Scientist: An isoleucine on a target loop meets two aromatic rings of the binder. What are these proteins? The target is a bacterial dTDP-4-dehydrorhamnose 3,5-epimerase: MKFEELSLSGAYLIHFDPFQDHRGSFSRIFCQEAFKREGLEHHFSQVNISFNKSKNTLRGLHFQISPYEEVKLISCTKGSVFDVIVDLRKDSKTYGKWQSVELSQKCSQALYVPKNFAHGFKTREDESELLYLISSPYIQNAAAGIYWRDPTLKIEWPDGPPILSSRDSELPKFTEVF

The starting design is a 74-residue minibinder: GLREVLRLFREVLAALRRQRGKLNAQQDRSIRFYAKRFRANLKKGEEAARSVLAVFLDFAKVNFPDFYEALMRR

The predicted pose of the binder on its target:
């Protein structure tokens, strides 16, 4: 298991090494001791599955406010997604910057998103599925977000009209929050 | 009642804003977020407003524990 720090400090792309044989593969996506050794969050209280029926399904950008900040470990178990993180830490040298990662069933990678990042994705294939490990419960009144097509962030989403929830289509702009 | 929820929220908010010299940027942003969320939920009635107050008190408890304890002793 290899930990690659991304350009947005504190976010990681984690490379796992599936054991393969004639029956298929076995993949260790999370190891508490390895994460602890790397100084990363290693207590995750929720494990969630996001199943997305259609290509171009877009969810985000989401985060939770103190004291319910979230660390997320995200892998793609079926299909593929364009996954986006945004650094929301005011004192960070990458504050307000975004980065994308392609996650897929075949990539053998997971994305570690530290606290005070916004997160979202757009699916590249029908029936794309993400597995999340999250360090906080969902708290509706601490749940916040940023509009996916924010003019300040200028995230370069893949082409195609997105499929959004009402909530996500009405999220505030970055400058209205930050 | 709703009047009591409003009074307590305003009291906590005012008290936290007096801590401005000790607020980091994320704490200040969180306080503004909860104030806005409370106003929006106040329009929906007491239960909704009380739900926001509860999370705002969690924020105060974690971020300003000594202050929270003194406030709640009243």
């Amino acid at each position: 298991m290899k930990f690659e720090e991304l350009s947005l400090s504190g976010a990681y792309l984690i490379h796992f090494d599936p054991f393969q044989d004639h029956r298929g593969s076995f993949s260790r996506i999370f190891c508490q001791e390895a994460f602890k050794r790397e100084g990363l969050e290693h207590h995750f209280s929720q494990v969630n599955i996001s199943f997305n029926k259609s290509k171009n399904t877009l969810r985000g950008l989401h985060f939770q406010i103190s004291p319910y900040e979230e660390v997320k470990l995200i892998s793609c178990t079926k299909g593929s997604v364009f996954d986006v993180i945004v650094d929301l830490r005011k004192d960070s040298k990458t504050y307000g910057k975004w980065q994308s990662v392609e996650l897929s069933q075949k990539c053998s990678q997971a994305l570690y998103v530290p606290k005070n990042f916004a997160h979202g994705f757009k699916t590249r294939e029908d029936e794309s599925e993400l597995l999340y490990l999250i360090s906080s419960p969902y708290i509706q009144n601490a749940a916040a977000g940023i509009y996916w097509r924010d003019p300040t962030l200028k995230i370069e989403w893949p082409d195609g009209p997105p499929i959004l929830s009402s909530r996500d289509s009405e999220l505030p702009k970055f400058t209205e929050v930050f | 009642g709703l009047r009591e929820v409003l009074r307590l929220f305003r009291e906590v908010l005012a008290a936290l804003r007096r801590q401005r010299g000790k607020l980091n940027a994320q704490q200040d942003r969180s306080i503004r977020f909860y104030a806005k969320r409370f106003r929006a939920n106040l329009k929906k009635g007491e239960e909704a407003a009380r739900s926001v107050l509860a999370v705002f008190l969690d924020f105060a408890k974690v971020n300003f524990p000594d202050f929270y304890e003194a406030l709640m002793r009243r």

Colleague: That is target Ile65, against Phe33 and Tyr34 on the binder's second helix. All structures and binding effects here are computed estimates, not measurements.

Scientist: If we make Q26F/Y34S in the binder, do we lose affinity?

Colleague: Yes, predicted affinity falls sharply. Phe26 fills out a loose contact, reaching target Phe63, Ile65, Glu69, Leu88 and Asn116. But Ser34 only grazes target Ile65 and loses tyrosine's hydrogen bond to the Ser66 backbone, which may outweigh the new packing.

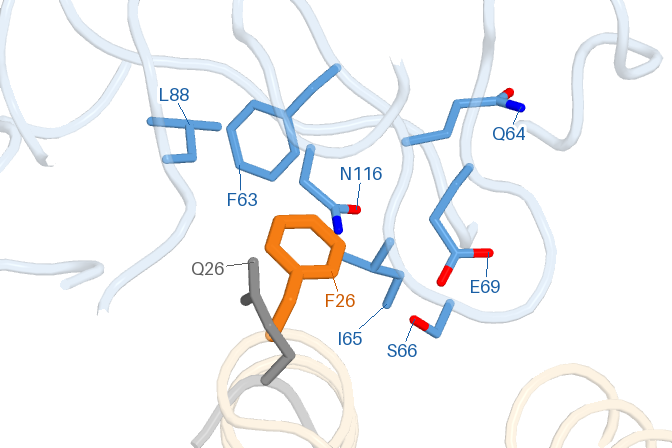
Q26F, with the old side chain gray, the new orange, and target residues including Ile65, Leu88 and Asn116 blue. Dashes in these pictures mark polar contacts in a single prediction; the description keeps to bonds found in a majority of the models.

Scientist: Does binding rise after R29A?

Colleague: Yes, it is predicted to rise, and this mutant becomes the parent. Alanine, on the second helix, still touches target Phe178. Binder Gln26 and Lys36 gain hydrogen bonds to the backbones of target Lys90 and Glu176, respectively. Perhaps removing a long, positive side chain lets the helix settle.

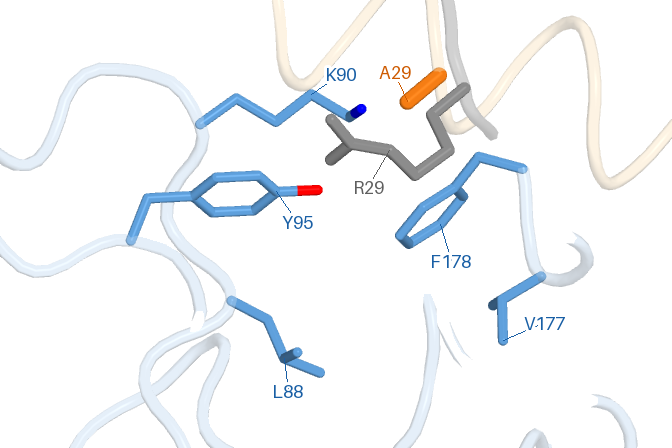
R29A beside target Lys90, Val177 and Phe178.

Scientist: What does S51A do to affinity?

Colleague: It leaves predicted affinity about the same, so the parent stays. This third-helix serine's hydrogen bond to target Asn141 disappears, suggesting that its hydroxyl contributes little.

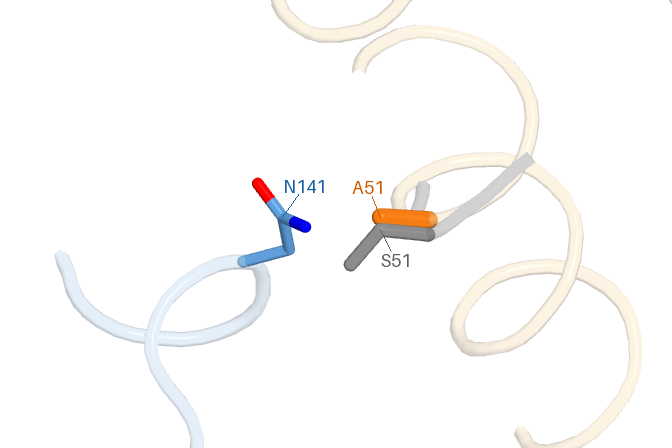
S51A beside target Asn141.

Scientist: Does L8D/Y34L favour binding or disfavour it?

Colleague: It strongly disfavours modelled binding. Leu34 still rests on target Ile65 but has no hydroxyl for the Ser66 backbone. Binder position 8, on the first helix, makes no lasting target contact either way. Aspartate might disturb the fold, but this mutant cannot separate the effects.

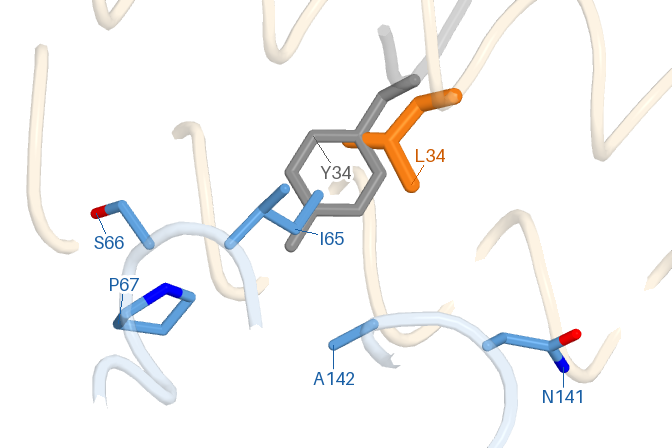
Y34L near target Ile65, Ser66 and Pro67.

Scientist: Tell me plainly whether A25G/Q26N helps or harms binding.

Colleague: Neither, really, in the prediction, and the parent is unchanged. Gly25 mostly loses touch with target Lys90, while Asn26 leans against it and keeps glutamine's hydrogen bonds to the Leu88 and Lys90 backbones.

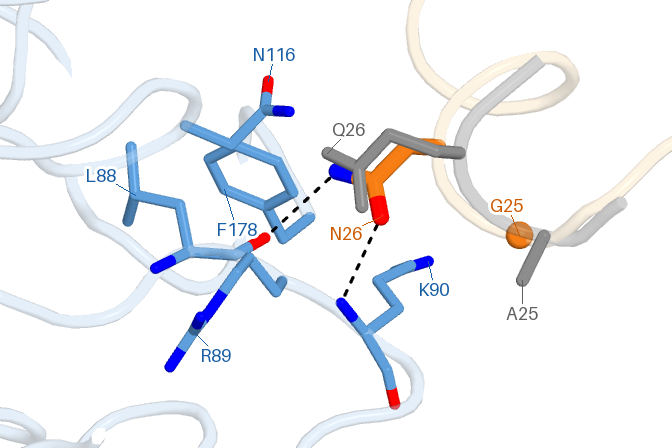
A25G/Q26N beside target Leu88, Arg89 and Lys90.

Scientist: If we make Y34L alone, do we lose affinity?

Colleague: Yes, computed affinity drops steeply, even with binder Leu8 intact. The bond to target Ser66 goes again, as do binder Arg37's bond to target Asn141 and binder Val55's contact with target Tyr68. Hydrophobic contact alone apparently cannot replace tyrosine's ring and hydroxyl.

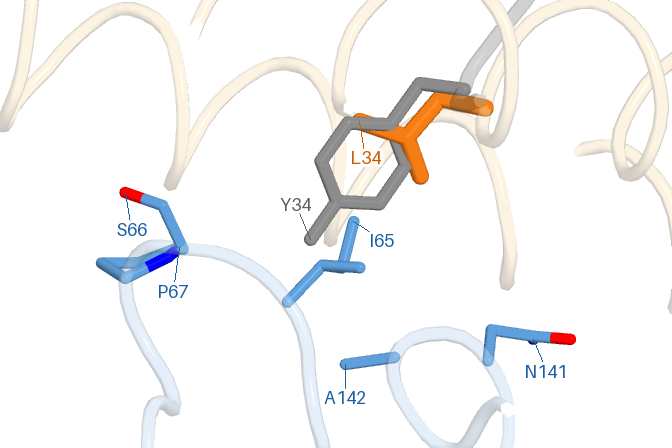
Y34L with target Ile65, Ser66 and Asn141.

Scientist: Does binding rise after V55A?

Colleague: No, it is expected to fall. On the third helix, valine nestles among target Tyr68, Ile139 and Asn141. Alanine merely brushes Asn141, probably leaving that space underfilled.

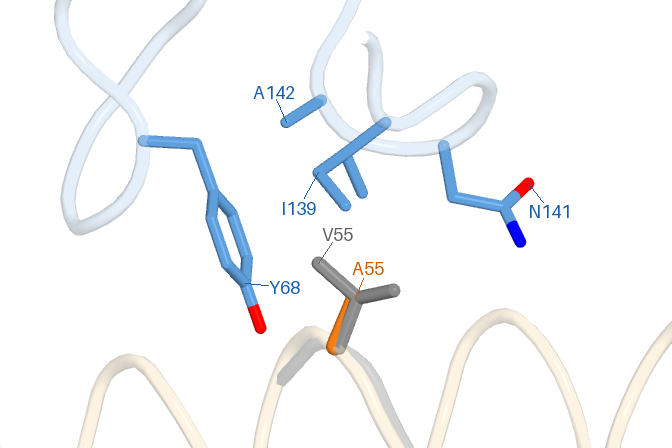
V55A among target Tyr68, Ile139 and Asn141.

Scientist: What does Y34L/S51A do to affinity?

Colleague: It greatly reduces predicted affinity. The two side chains lose their hydrogen bonds to target Ser66 and Asn141. Given how each change fares alone, Y34L is the likely cause.

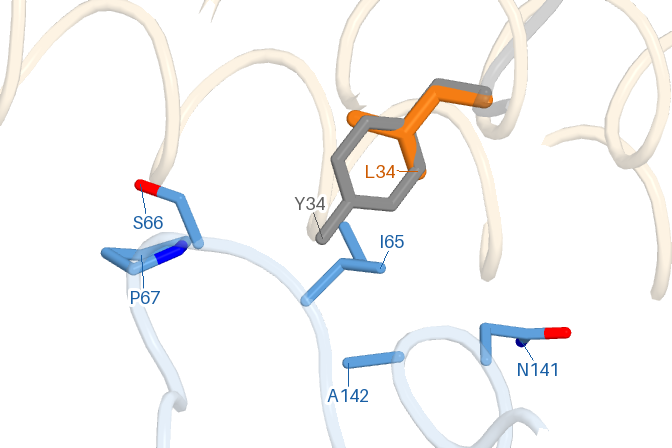
Y34L near target Ile65, Ser66 and Ala142.

Scientist: Does A25G alone favour binding or disfavour it?

Colleague: Neither, the prediction suggests, so the parent keeps alanine. Glycine gives up most of the contact with target Lys90, which seems to matter little.

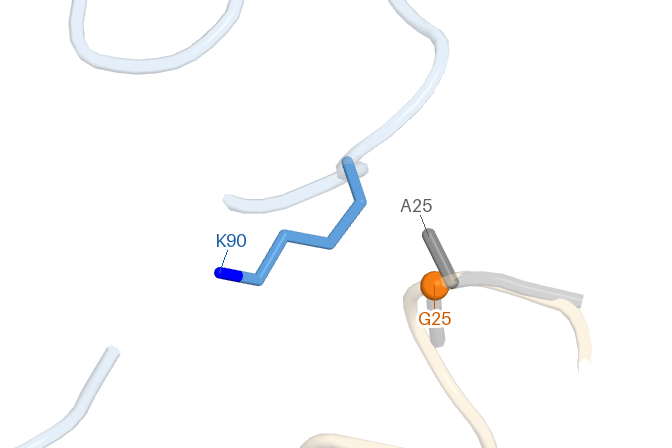
A25G beside target Lys90.

Scientist: Tell me whether Q26E/F59Y helps or harms.

Colleague: It harms predicted binding. Glu26 loses the bonds to the target's Leu88 and Lys90 backbones and puts negative charge near target Glu69. Tyr59, on the third helix, keeps contact with target Ser66 and adds Pro67. Glutamate looks the likelier culprit, though neither change is isolated.

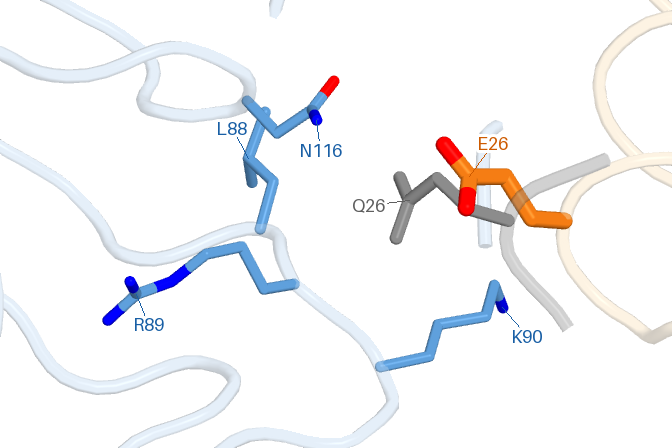
Q26E near target Leu88, Lys90 and Asn116.

Scientist: If we make F33I/F59E, do we lose affinity?

Colleague: Yes, a large loss is predicted. Phe33 spans target Ile65, Ala142 and Ala144, whereas isoleucine reaches only Ile65. Glu59 gains a hydrogen bond to target Ser66, but two aromatic rings are gone, and either could matter.

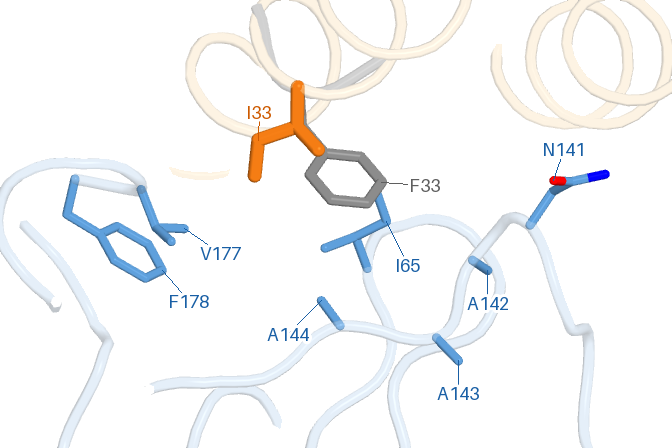
F33I among target Ile65, Ala142 and Ala144.

Scientist: Does binding rise after R37G/S51E?

Colleague: No, modelled binding falls far. From the second helix, Arg37 hydrogen-bonds to the backbones of target Gln140, Asn141 and Ala143. Glycine loses all of that and may loosen the helix. Glu51 also gives up serine's bond to target Asn141, so the blame may be shared.

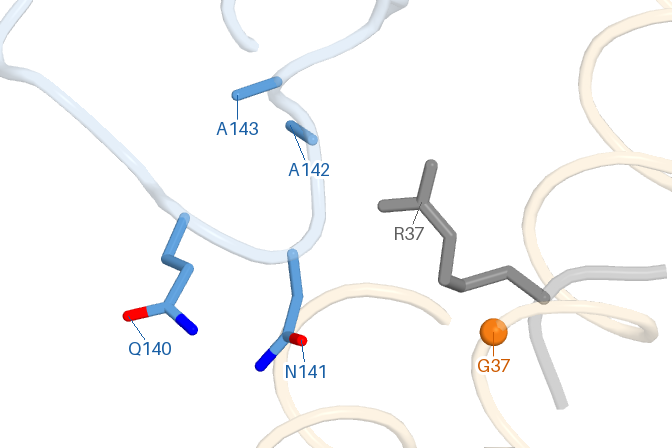
R37G facing target Gln140, Asn141 and Ala143.

Scientist: What does A29E do to affinity?

Colleague: It lowers predicted affinity. Glutamate keeps contact with target Phe178 and even forms a salt bridge with Lys90, while binder Lys36 loses its bond to target Glu176. That bond also vanishes harmlessly in A25G/Q26N, so the contacts do not fully explain this. Since alanine beats both arginine and glutamate, small size may matter here.

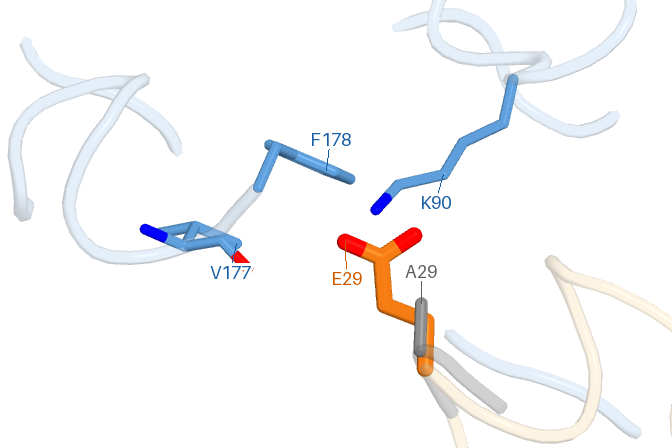
A29E beside target Lys90 and Phe178.

Scientist: Does R37T/F59N favour binding or disfavour it?

Colleague: It heavily disfavours computed binding. Thr37 just skims target Asn141, seemingly too short for arginine's backbone bonds. Asn59 trades packing against target Ser66 for a bond to its backbone. Both changes may contribute.

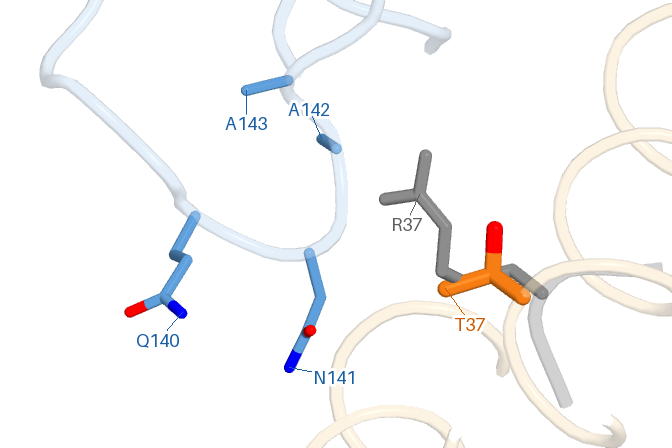
R37T facing target Gln140, Asn141 and Ala143.

Scientist: Tell me plainly whether Q26N/N63H helps or harms.

Colleague: It helps predicted binding and becomes the parent. Asn26 keeps its backbone bonds and its contact with target Asn116, and now also lies against Arg89 and Lys90. His63, on the third helix, preserves the hydrogen bond to target Ser66, and binder Phe59 gains contact with target Pro67. Q26N brings no gain alongside A25G, and N63H never appears alone, so the credit belongs to the pair.

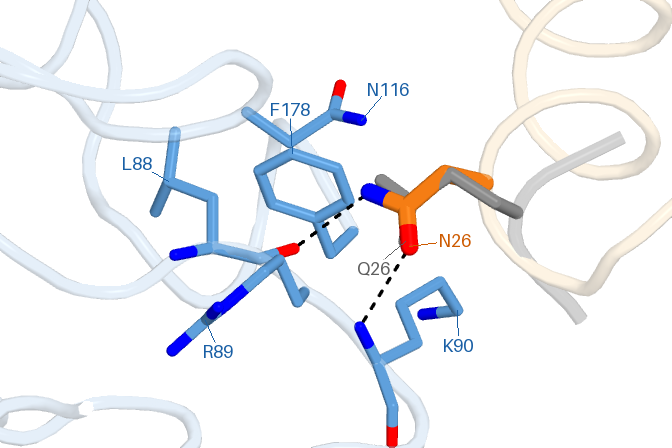
Q26N beside target Leu88, Arg89, Lys90 and Asn116.

Scientist: Which design is best overall?

Colleague: The one carrying Q26N/R29A/N63H, predicted to bind far better than the start, with a confidently modelled interface: GLREVLRLFREVLAALRRQRGKLNANQDASIRFYAKRFRANLKKGEEAARSVLAVFLDFAKVHFPDFYEALMRR

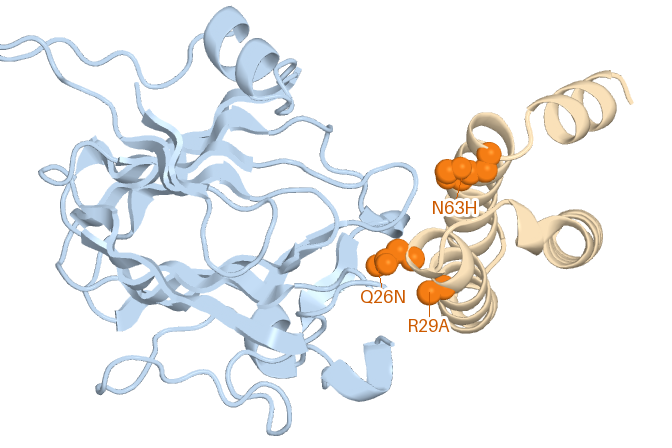
The final complex, with the target pale blue, the binder pale orange and the Q26N/R29A/N63H side chains as orange spheres.

Scientist: So what does this target want from a binder?

Colleague: The predictions favour hydrogen bonds to its backbone, supported by close packing. On the binder's second helix, that means tyrosine at 34 for target Ile65 and Ser66, and a small alanine at 29. Paired changes also point to arginine at 37 for the backbone around target Asn141, phenylalanine at 33, and a neutral amide at 26. On the third helix, they favour valine at 55 against target Tyr68 and Ile139 and, less certainly, phenylalanine at 59 and histidine at 63 beside target Ser66.

Binder position 25 tolerates glycine, and 51 tolerates alanine. The predictions argue against leucine at 34, long charged side chains at 29 and shrinking 55, and probably against shortening 37 or placing an acid at 26.